# Mutational analysis of an antibody Fv designed against a Rhizobium phage tail assembly protein

The target was a phage tail assembly protein from Rhizobium.

Target sequence: MKILVNGEEVELTPSEAAELAASAVVAAPTDYSVPKLTVVQRLTDEEAETVYPAMSAMPAKLRFVWDTASEIRSDSEFFGTLQAFLTGTIGPDRAAEVLQPE

Starting Fv, with the heavy chain (HC) and light chain (LC) each numbered sequentially: VH: EVQLVQSGAEVKKPGSSVKVSCKASGGTFRDSNISWVRQAPGQGLEWMGGIIPILGMANYAQKFQGRVTITADESTSTAYMELSSLRSEDTAVYYCARSNVINADNYFMLDSWGQGTLVTVSS VL: NFMLTQPHSVSESPGKTVTISCTRSSGSIGSSDMYWYQQRPGSAPTTVIYRNDKRPSGVPDRFSGSIDSSSNSASLTISGLKTEDEADYYCQSYEYSLISYVFGGGTKLTVL

Folding the sequences together gives this model.
């Protein structure tokens, strides 16, 4: 469960968030999560040669978000950022394929 | 609609640097890919590089790597292009142009262009 | 990295049809989308075709774009030529592996 603090979404404590996520089916309108490992595994070896250096050159804050995420929600701000990044490195069709639900 | 307004014409000596500004209005600057494209007199369009502020990424054409620096200031919705070690063949009109990185259809379309900035390099 | 080659100039009479080619030097033309710009003297370019064959709002339907994988090229076709179509035309594509835009050399269209 997220709450607003200073206009930013703030997650509950890890145990509170985990307990709520385990007990709730989010009635979101067609939103989904995709595991980070799945995103990486969907890249071809050639695509990874472009994506990995480009991602390593991003600002530290974005790298931290990527490094700590286990999954990416389709309605999150980071999903949009990642989609823009992949579109520019592997094209719009591949970005959509890589980010599709499991 | 996004509008791009560039800084005024400049006359520079060889070996110096120039910094051209490109101020965006009427849209969300952070969602832009701002490209810099130059055109020497009577010549074609040449992409120099660009910046995507939401990603914090600047990319440069190989020809200009090491001489060009592209930056963005989100608080003023302004992109900058600085070209150093100027030579007479750098005399050109320098354009900024924008695409919207949120829409896949428009991602690579340069749909807004600044008015151009003439940079003249002469002794 | 690939190059885009256009004829230096083309000319045609009002009311006729002209086709401007844009040939990709390496890799498939279908690997990335093609964009076309019109530039009148003293003005910044404007988009006439995006994503190979689509027109932005306000561009007349007499402008059309296509790609041809057999010749590894794209084409801009302007039918019903008007004197106001006299301009320079540029194709543009994108090299994903270099995160770079690529412009063709430009074509001067003269309407006589």
């Amino acid at each position: 469960m997220k709450i607003l603090v200073n206009g930013e979404e703030v997650e509950l404590t890890p145990s509170e968030a985990a307990e709520l996520a385990a007990s709730a089916v989010v009635a979101a309108p067609t939103d989904y999560s995709v595991p980070k490992l799945t995103v990486v595994q969907r890249l071809t070896d050639e695509e990874a040669e472009t994506v990995y250096p480009a991602m390593s050159a991003m600002p530290a804050k974005l790298r931290f978000v990527w490094d700590t995420a286990s999954e990416i929600r389709s309605d999150s701000e980071f999903f949009g950022t990642l989609q823009a990044f992949l579109t520019g490195t592997i094209g719009p069709d591949r970005a959509a394929e890589v980010l599709q639900p499991e | 609609e996004v509008q791009l307004v560039q800084s005024g014409a400049e006359v520079k000596k060889p070996g110096s640097s120039v910094k051209v500004s490109c101020k965006a209005s009427g849209g969300t600057f952070r969602d832009s890919n701002i490209s810099w494209v130059r055109q020497a007199p009577g010549q074609g369009l040449e992409w120099m590089g660009g910046i995507i502020p939401i990603l914090g990424m600047a990319n440069y054409a190989q020809k200009f790597q090491g001489r060009v620096t592209i930056t963005a200031d989100e608080s003023t919705s302004t992109a900058y292009m600085e070209l150093s070690s100027l030579r007479s063949e750098d005399t050109a009109v320098y354009y900024c142009a924008r695409s919207n990185v949120i829409n896949a259809d428009n991602y690579f379309m340069l749909d807004s262009w600044g008015q151009g900035t003439l940079v003249t390099v002469s002794s | 990295n690939f190059m885009l080659t256009q004829p230096h100039s083309v000319s045609e009479s009002p009311g006729k049809t002209v086709t401007i080619s844009c040939t990709r030097s390496s890799g498939s033309i279908g690997s990335s989308d093609m964009y076309w710009y019109q530039q009148r003297p003293g003005s910044a370019p404007t988009t006439v075709i995006y994503r190979n064959d689509k027109r932005p709002s306000g561009v007349p339907d007499r402008f059309s774009g296509s790609i041809d994988s057999s010749s590894n090229s794209a084409s801009l076709t302007i039918s019903g030529l008007k004197t106001e179509d006299e301009a320079d035309y540029y194709c543009q594509s994108y090299e994903y592996s270099l995160i770079s835009y690529v412009f063709g050399g430009g074509t001067k269209l003269t309407v006589l």

All structures and effects described here were computed, and none was measured.

## 1. HC Ala104Pro

HC Ala104Pro was predicted to be tolerated, without benefit, and the starting Fv remained the working design. Proline at this CDR-H3 position only grazed target Pro92, as alanine had. Elsewhere, LC Arg51 in CDR-L2 formed a salt bridge with target Asp93, although this brought no net improvement.

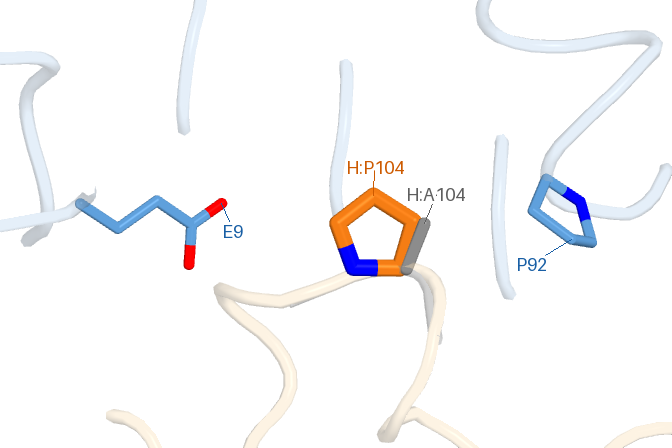
HC Ala104Pro near target Glu9 and Pro92, with the earlier binder overlaid on the new pose (old side chain gray, new side chain orange, target residues blue). Only one of the repeated predictions is pictured each time, with dashes for its possible hydrogen bonds; the text counts only contacts that most of the models share.

## 2. HC Tyr107Trp/LC Tyr96Ser

HC Tyr107Trp/LC Tyr96Ser left predicted affinity essentially unchanged and was not adopted. In CDR-H3, tryptophan preserved the hydrogen bond to the backbone of target Ala84 and the packing on target Thr87 and Gly88, but lost the hydrogen bond to Gly88 and the packing on Ala84. In CDR-L3, tyrosine had covered target Thr89, Ile90 and Gly91, whereas serine reached only Ile90.

Among other rearrangements, LC Arg51 engaged target Pro92 and Asp93, while HC Phe108 withdrew from target Thr87. Gains and losses may have roughly cancelled.

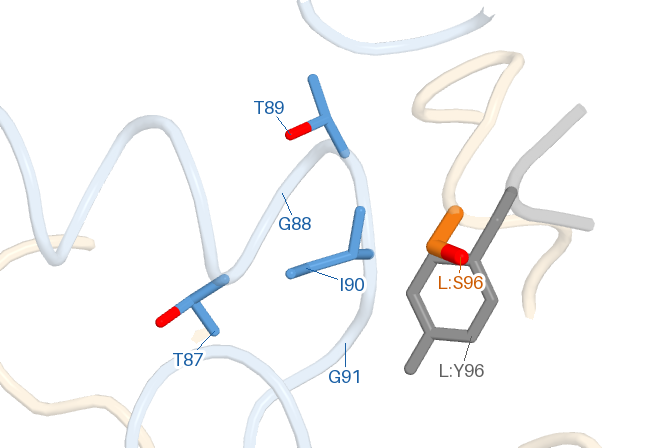
Overlay of LC Tyr96Ser beside target residues Thr87 to Gly91.

## 3. HC Leu55Gly/Tyr107Glu

The HC Leu55Gly/Tyr107Glu variant was predicted to bind far more weakly and was discarded. No reliable model of its complex was obtained. In the working design, HC Leu55 of CDR-H2 lay against target Thr81 and Phe85, and HC Tyr107 covered target Ala84, Thr87 and Gly88. Removing the leucine side chain while replacing an aromatic ring with a carboxylate probably deprived this uncharged helical face of much of its nonpolar cover, although the two effects could not be separated.

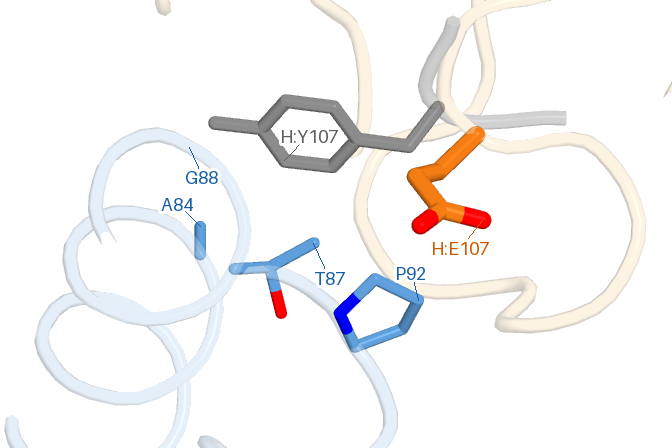
HC Tyr107Glu with target Ala84, Thr87, Gly88 and Pro92.

## 4. HC Met57Gly/LC Tyr94Phe

HC Met57Gly/LC Tyr94Phe was expected to reduce affinity and was not retained. The CDR-H2 methionine had rested on target Phe85, whereas glycine made no persistent contact. In CDR-L3, phenylalanine, which lacks the tyrosine hydroxyl, lost the hydrogen bond to the backbone of target Gly88. The binding pose also shifted. Either loss could have contributed, and the appearance of the salt bridge between LC Arg51 and target Asp93 did not compensate.

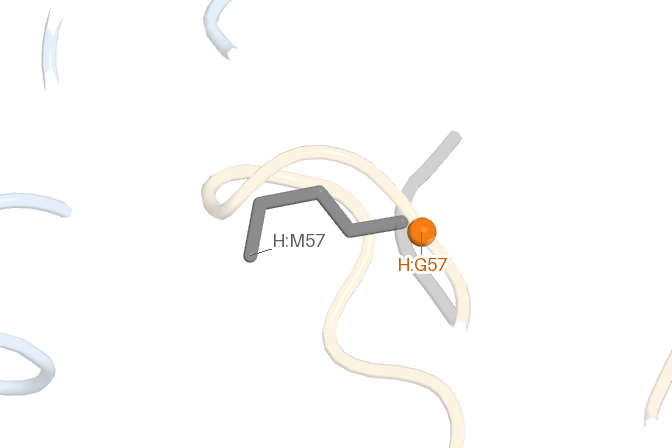
Overlay of HC Met57Gly, with no target residue near enough to be shown.

## 5. LC Ser97His

LC Ser97His was inferior by the score, so the working design was unchanged. Serine in CDR-L3 had lightly touched target Thr50, and histidine made similarly marginal contact with target Thr50 and Thr89. HC Leu55 gained packing on target Ala84, and LC Arg51 again paired with target Asp93. These contacts did not explain the decline, though a larger polar side chain may have been awkward to accommodate at the rim of the interface.

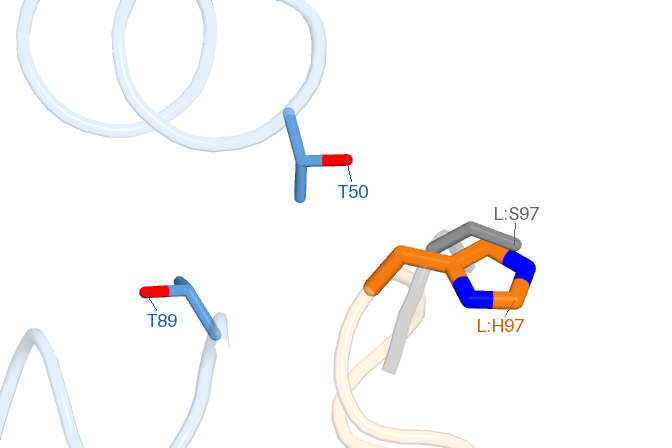
LC Ser97His near target Thr50 and Thr89.

## 6. HC Ala58Ile/Ile102Leu

HC Ala58Ile/Ile102Leu was predicted to bind more tightly and became the working design. HC position 58 in CDR-H2 made no stable target contact with either side chain. In CDR-H3, leucine just reached target Gly80 and Ala84, where isoleucine had made no lasting contact.

The larger changes were indirect. HC Leu55 added packing on target Ala84, and LC Arg51 settled against target Pro92 while pairing with Asp93. Meanwhile, HC Tyr107 lost its hydrogen bond to target Gly88, and LC Ile99 left target Thr89. The mutations may have adjusted how the loops were seated, but neither could be credited individually. The salt bridge alone was an insufficient explanation, having also appeared in unimproved variants.

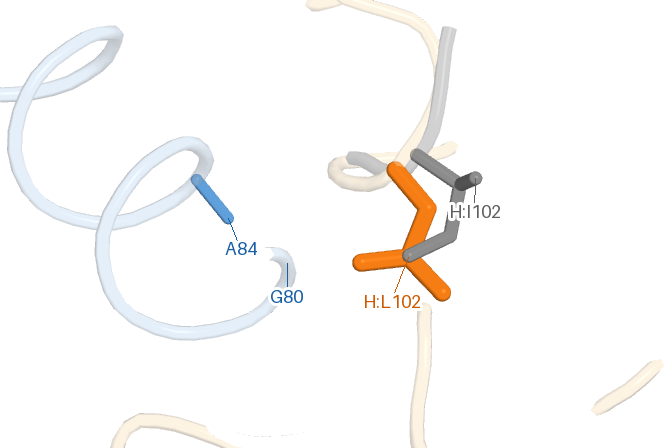
HC Ile102Leu beside target Gly80 and Ala84.

## 7. HC Leu55Tyr/LC Tyr96Phe

HC Leu55Tyr/LC Tyr96Phe was predicted to be severely damaging and was rejected. The Fv could not be placed on the target with confidence. HC Leu55 had fitted against target Thr81, Ala84 and Phe85, and LC Tyr96 had spanned target Thr89 to Gly91. Because even serine had been tolerated at LC position 96 in variant 2, crowding by the new HC tyrosine seemed a likelier cause than loss of the LC hydroxyl, although neither mutation was examined alone.

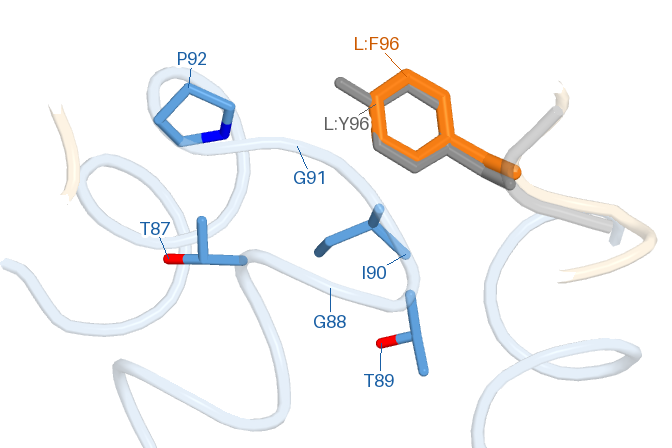
LC Tyr96Phe with target residues Thr87 to Pro92.

## 8. LC Tyr96Arg

LC Tyr96Arg was expected to reduce affinity sharply and was not carried forward. Arginine contacted target Ile90 and hydrogen-bonded to its backbone, but gave up the tyrosine's packing on target Thr89 and Gly91. LC Tyr94 also lost its hydrogen bond to target Gly88. Similar losses had been tolerated in the serine-containing variant 2, so the penalty may instead have reflected the cost of partly burying a long, charged side chain.

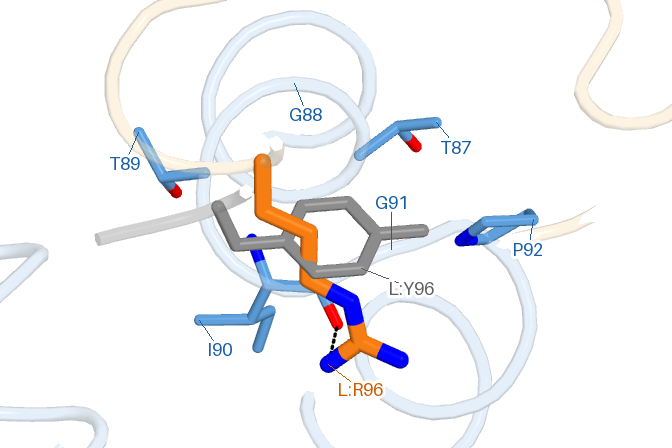
LC Tyr96Arg alongside target residues Thr87 to Pro92.

## 9. HC Asn106Thr

HC Asn106Thr was predicted to be advantageous and was incorporated into the working design. Neither residue at this CDR-H3 position engaged the target consistently, and contacts elsewhere were unchanged, leaving the gain without a direct explanation. One possibility was that the β-branched threonine favored a loop conformation that presented the neighboring HC Tyr107 and Phe108 to the target helix.

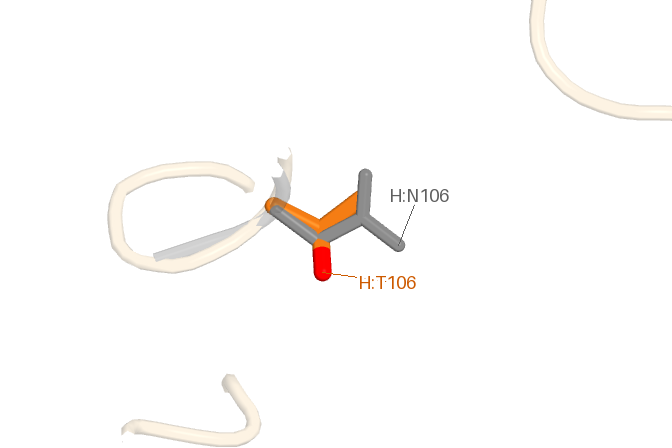
HC Asn106Thr, with no target residue within drawing range.

## 10. HC Ala104Glu/LC Ser97Pro

The HC Ala104Glu/LC Ser97Pro variant was predicted to bind more weakly and was set aside. Both positions had previously made only glancing contact. Glutamate now hydrogen-bonded to target Gln83 and lay against Gln83 and Pro92, while proline packed against target Thr50 and Thr89.

Contacts around CDR-H2 were redistributed, and HC Phe108 lost its hold on target Thr87 and Gly88. The new peripheral interactions may therefore have come at the expense of more valuable packing near the center of the site.

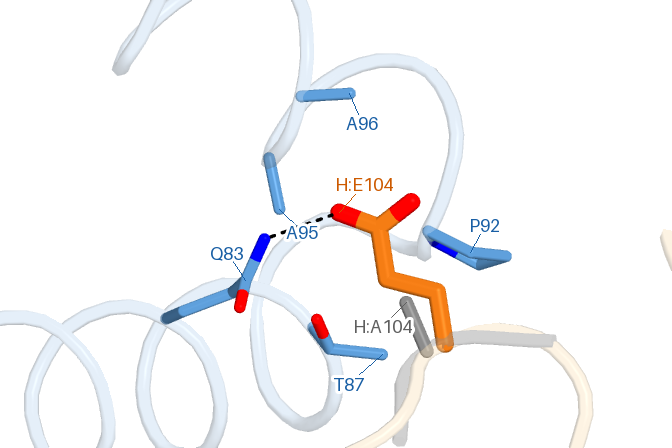
Overlay of HC Ala104Glu among target Gln83, Thr87, Pro92, Ala95 and Ala96.

## 11. HC Gly56Met

HC Gly56Met was inferior to the working design by the score and was dropped. Methionine packed against target Pro59, a loop residue that glycine had only brushed, but HC Phe108 lost contact with target Gly88. Glycine permits backbone angles that are unfavorable for other residues, and CDR-H2 may have benefited more from that freedom than from added hydrophobic contact.

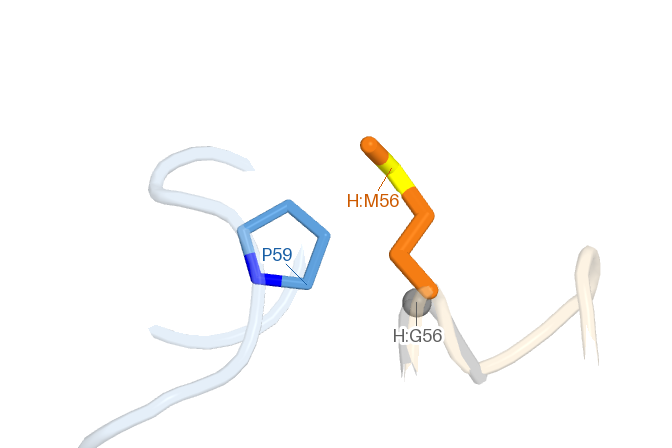
Overlay of HC Gly56Met next to target Pro59.

## 12. HC Phe108Tyr

HC Phe108Tyr was predicted to be highly damaging, and phenylalanine was kept. The original ring had lain across target Thr87 and Gly88. Tyrosine stayed on Thr87 and formed a hydrogen bond to its backbone, but no longer covered Gly88. A glycine leaves a flat patch on a helix that a ring can approach closely, and accommodating the hydroxyl may have spoiled this fit or imposed a desolvation cost that the hydrogen bond did not repay.

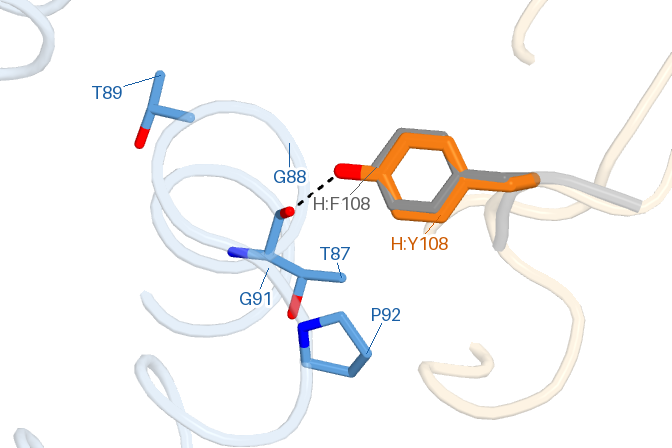
HC Phe108Tyr with target Thr87, Gly88, Thr89, Gly91 and Pro92.

## 13. HC Leu55Trp/LC Arg51Val

Much weaker binding was predicted for HC Leu55Trp/LC Arg51Val, which was rejected. Its bound orientation remained uncertain, so only the earlier contacts could be interpreted. Tryptophan may have been too bulky for the leucine's site on target Thr81, Ala84 and Phe85. Valine, being short and uncharged, could not have reproduced the salt bridge from LC Arg51 to target Asp93. Either defect might have been sufficient.

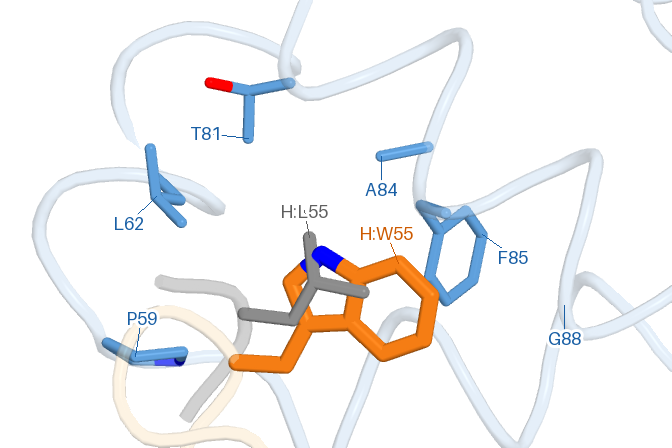
HC Leu55Trp among target Pro59, Leu62, Thr81, Ala84, Phe85 and Gly88.

## 14. LC Gly30Asp

LC Gly30Asp was predicted to be neutral and was not adopted. This CDR-L1 position had no sustained contact with the target before or after mutation, which probably explained why a new charge was accepted. HC Phe108 lost its packing on target Gly88 here too, suggesting that this loss alone did not account for the declines in variants 10 to 12.

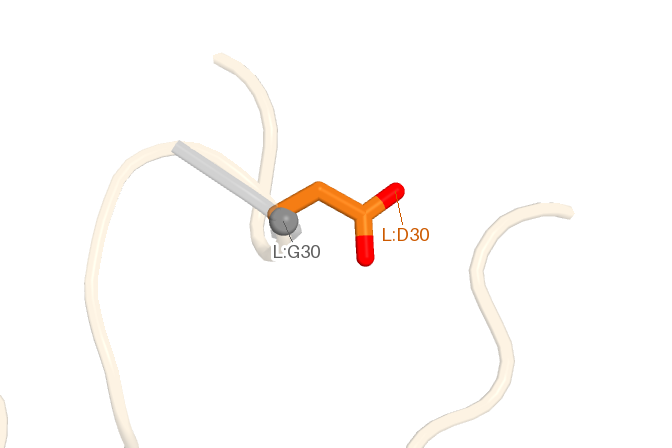
LC Gly30Asp, with no target residue close enough to appear.

## 15. HC Ile54Leu/Ala104Pro

HC Ile54Leu/Ala104Pro was expected to enhance affinity, and both mutations entered the working design. In CDR-H2, isoleucine had only skimmed target Leu62 and Thr81, whereas leucine packed against Thr81, taking over that contact from HC Leu55. In CDR-H3, proline rested on target Gln83, replacing the faint contacts of alanine with target Thr87 and Pro92. HC Tyr107 lost its hydrogen bond to the backbone of target Ala84.

A closer fit along the helix, perhaps with a stiffer CDR-H3, may have outweighed that loss. Proline alone had been neutral in variant 1, but in a different background, so the gain could not be assigned to either mutation.

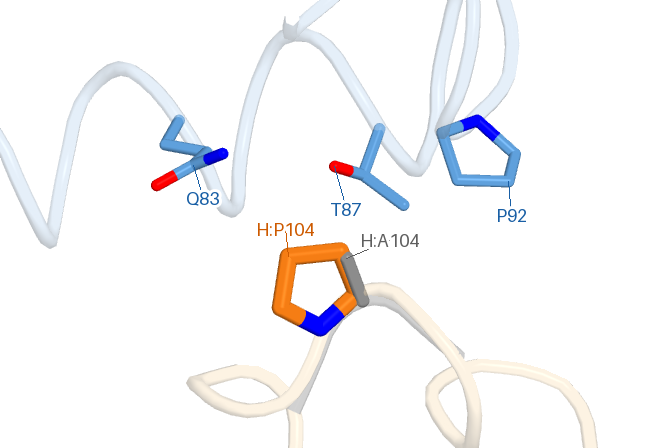
HC Ala104Pro beside target Gln83, Thr87 and Pro92.

## 16. HC Pro104Gln/LC Ser97Tyr

HC Pro104Gln/LC Ser97Tyr was expected to lower affinity and was not kept. Glutamine maintained contact with target Gln83 and added packing and a hydrogen bond at target Thr87, while tyrosine lay against target Thr50. HC Tyr107 recovered its hydrogen bond to target Ala84, but LC Arg51 lifted off target Pro92 and HC Phe108 off target Gly88.

As in variant 10, additional contacts at these two positions did not help. Every variant that replaced LC Ser97 fared worse, which suggested a preference for serine, although only histidine was tested in isolation.

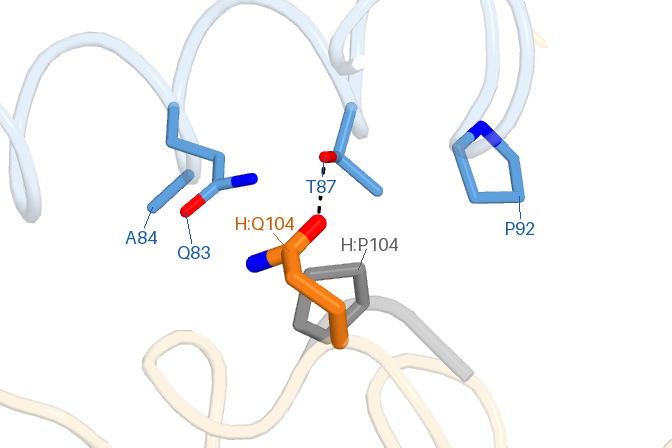
HC Pro104Gln with target Gln83, Ala84, Thr87 and Pro92.

## 17. LC Asp33Asn/Arg51Lys

LC Asp33Asn/Arg51Lys was far inferior by the score, and the working design stood. LC position 33 in CDR-L1 remained at the fringe of target Pro92. Lysine, despite its positive charge, kept neither the salt bridge to target Asp93 nor the packing on Pro92, and HC Pro104 also lost contact with target Gln83. The reach and planar guanidinium group of arginine probably mattered here, although a contribution from neutralizing LC Asp33 could not be excluded.

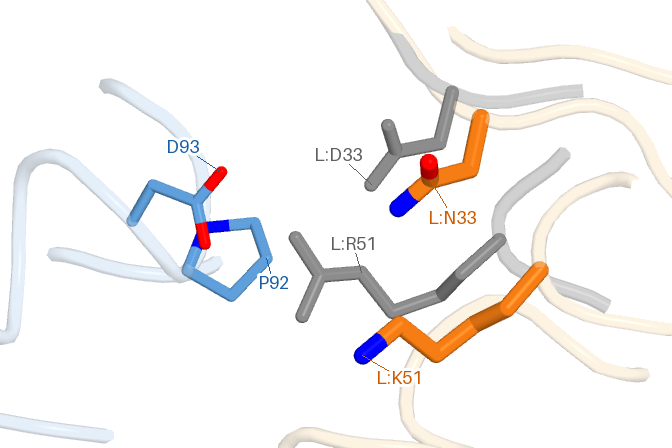
LC Asp33Asn/Arg51Lys near target Pro92 and Asp93.

## Final design and interface preferences

The best design was variant 15, which carried HC Ile54Leu/Ala58Ile/Ile102Leu/Ala104Pro/Asn106Thr with an unchanged LC. It was predicted to bind far more tightly than the starting Fv, and its interface was modelled with confidence.

Final sequence: VH: EVQLVQSGAEVKKPGSSVKVSCKASGGTFRDSNISWVRQAPGQGLEWMGGIIPLLGMINYAQKFQGRVTITADESTSTAYMELSSLRSEDTAVYYCARSNVLNPDTYFMLDSWGQGTLVTVSS VL: NFMLTQPHSVSESPGKTVTISCTRSSGSIGSSDMYWYQQRPGSAPTTVIYRNDKRPSGVPDRFSGSIDSSSNSASLTISGLKTEDEADYYCQSYEYSLISYVFGGGTKLTVL

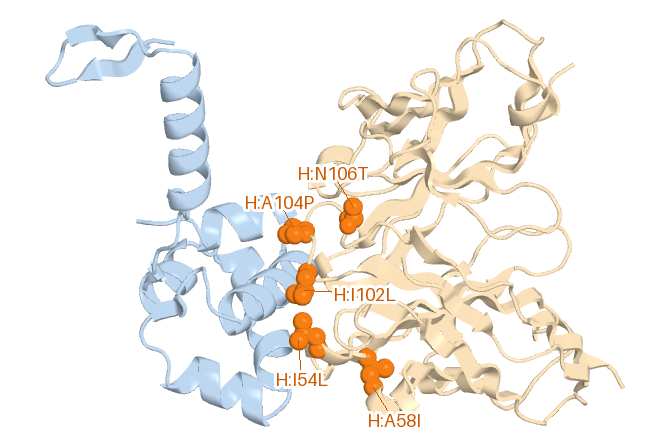
The final complex, with the target in pale blue, the Fv in pale orange and the side chains that differ from the start as orange spheres.

The predictions favored close, largely nonpolar coverage of the target helix from Thr81 to Ile90. Aliphatic side chains suited one end, with HC Leu54 on target Thr81, HC Pro104 on target Gln83, HC Val101 on target Ala84 and HC Leu55 on target Phe85. Aromatic rings covered the remainder, with HC Tyr107 and Phe108 over target Thr87 and Gly88, and LC Tyr96 over target Thr89 to Gly91. Just beyond, arginine appeared to be preferred at LC position 51, where it packed on target Pro92 and paired with Asp93. Threonine was favored at HC position 106 despite lying outside the contact surface.

The clearest features to avoid, each supported by a single mutation, were a hydroxyl on HC Phe108, arginine at LC position 96, methionine in place of HC Gly56 and histidine in place of LC Ser97. Paired mutations also argued, less decisively, against glycine or large aromatics at HC position 55, an acidic residue at HC position 107 and replacement of LC Arg51. Overall, the predictions favored modest changes of shape around the existing anchors, whereas no variant in which a mutated residue formed a new hydrogen bond improved on the working design.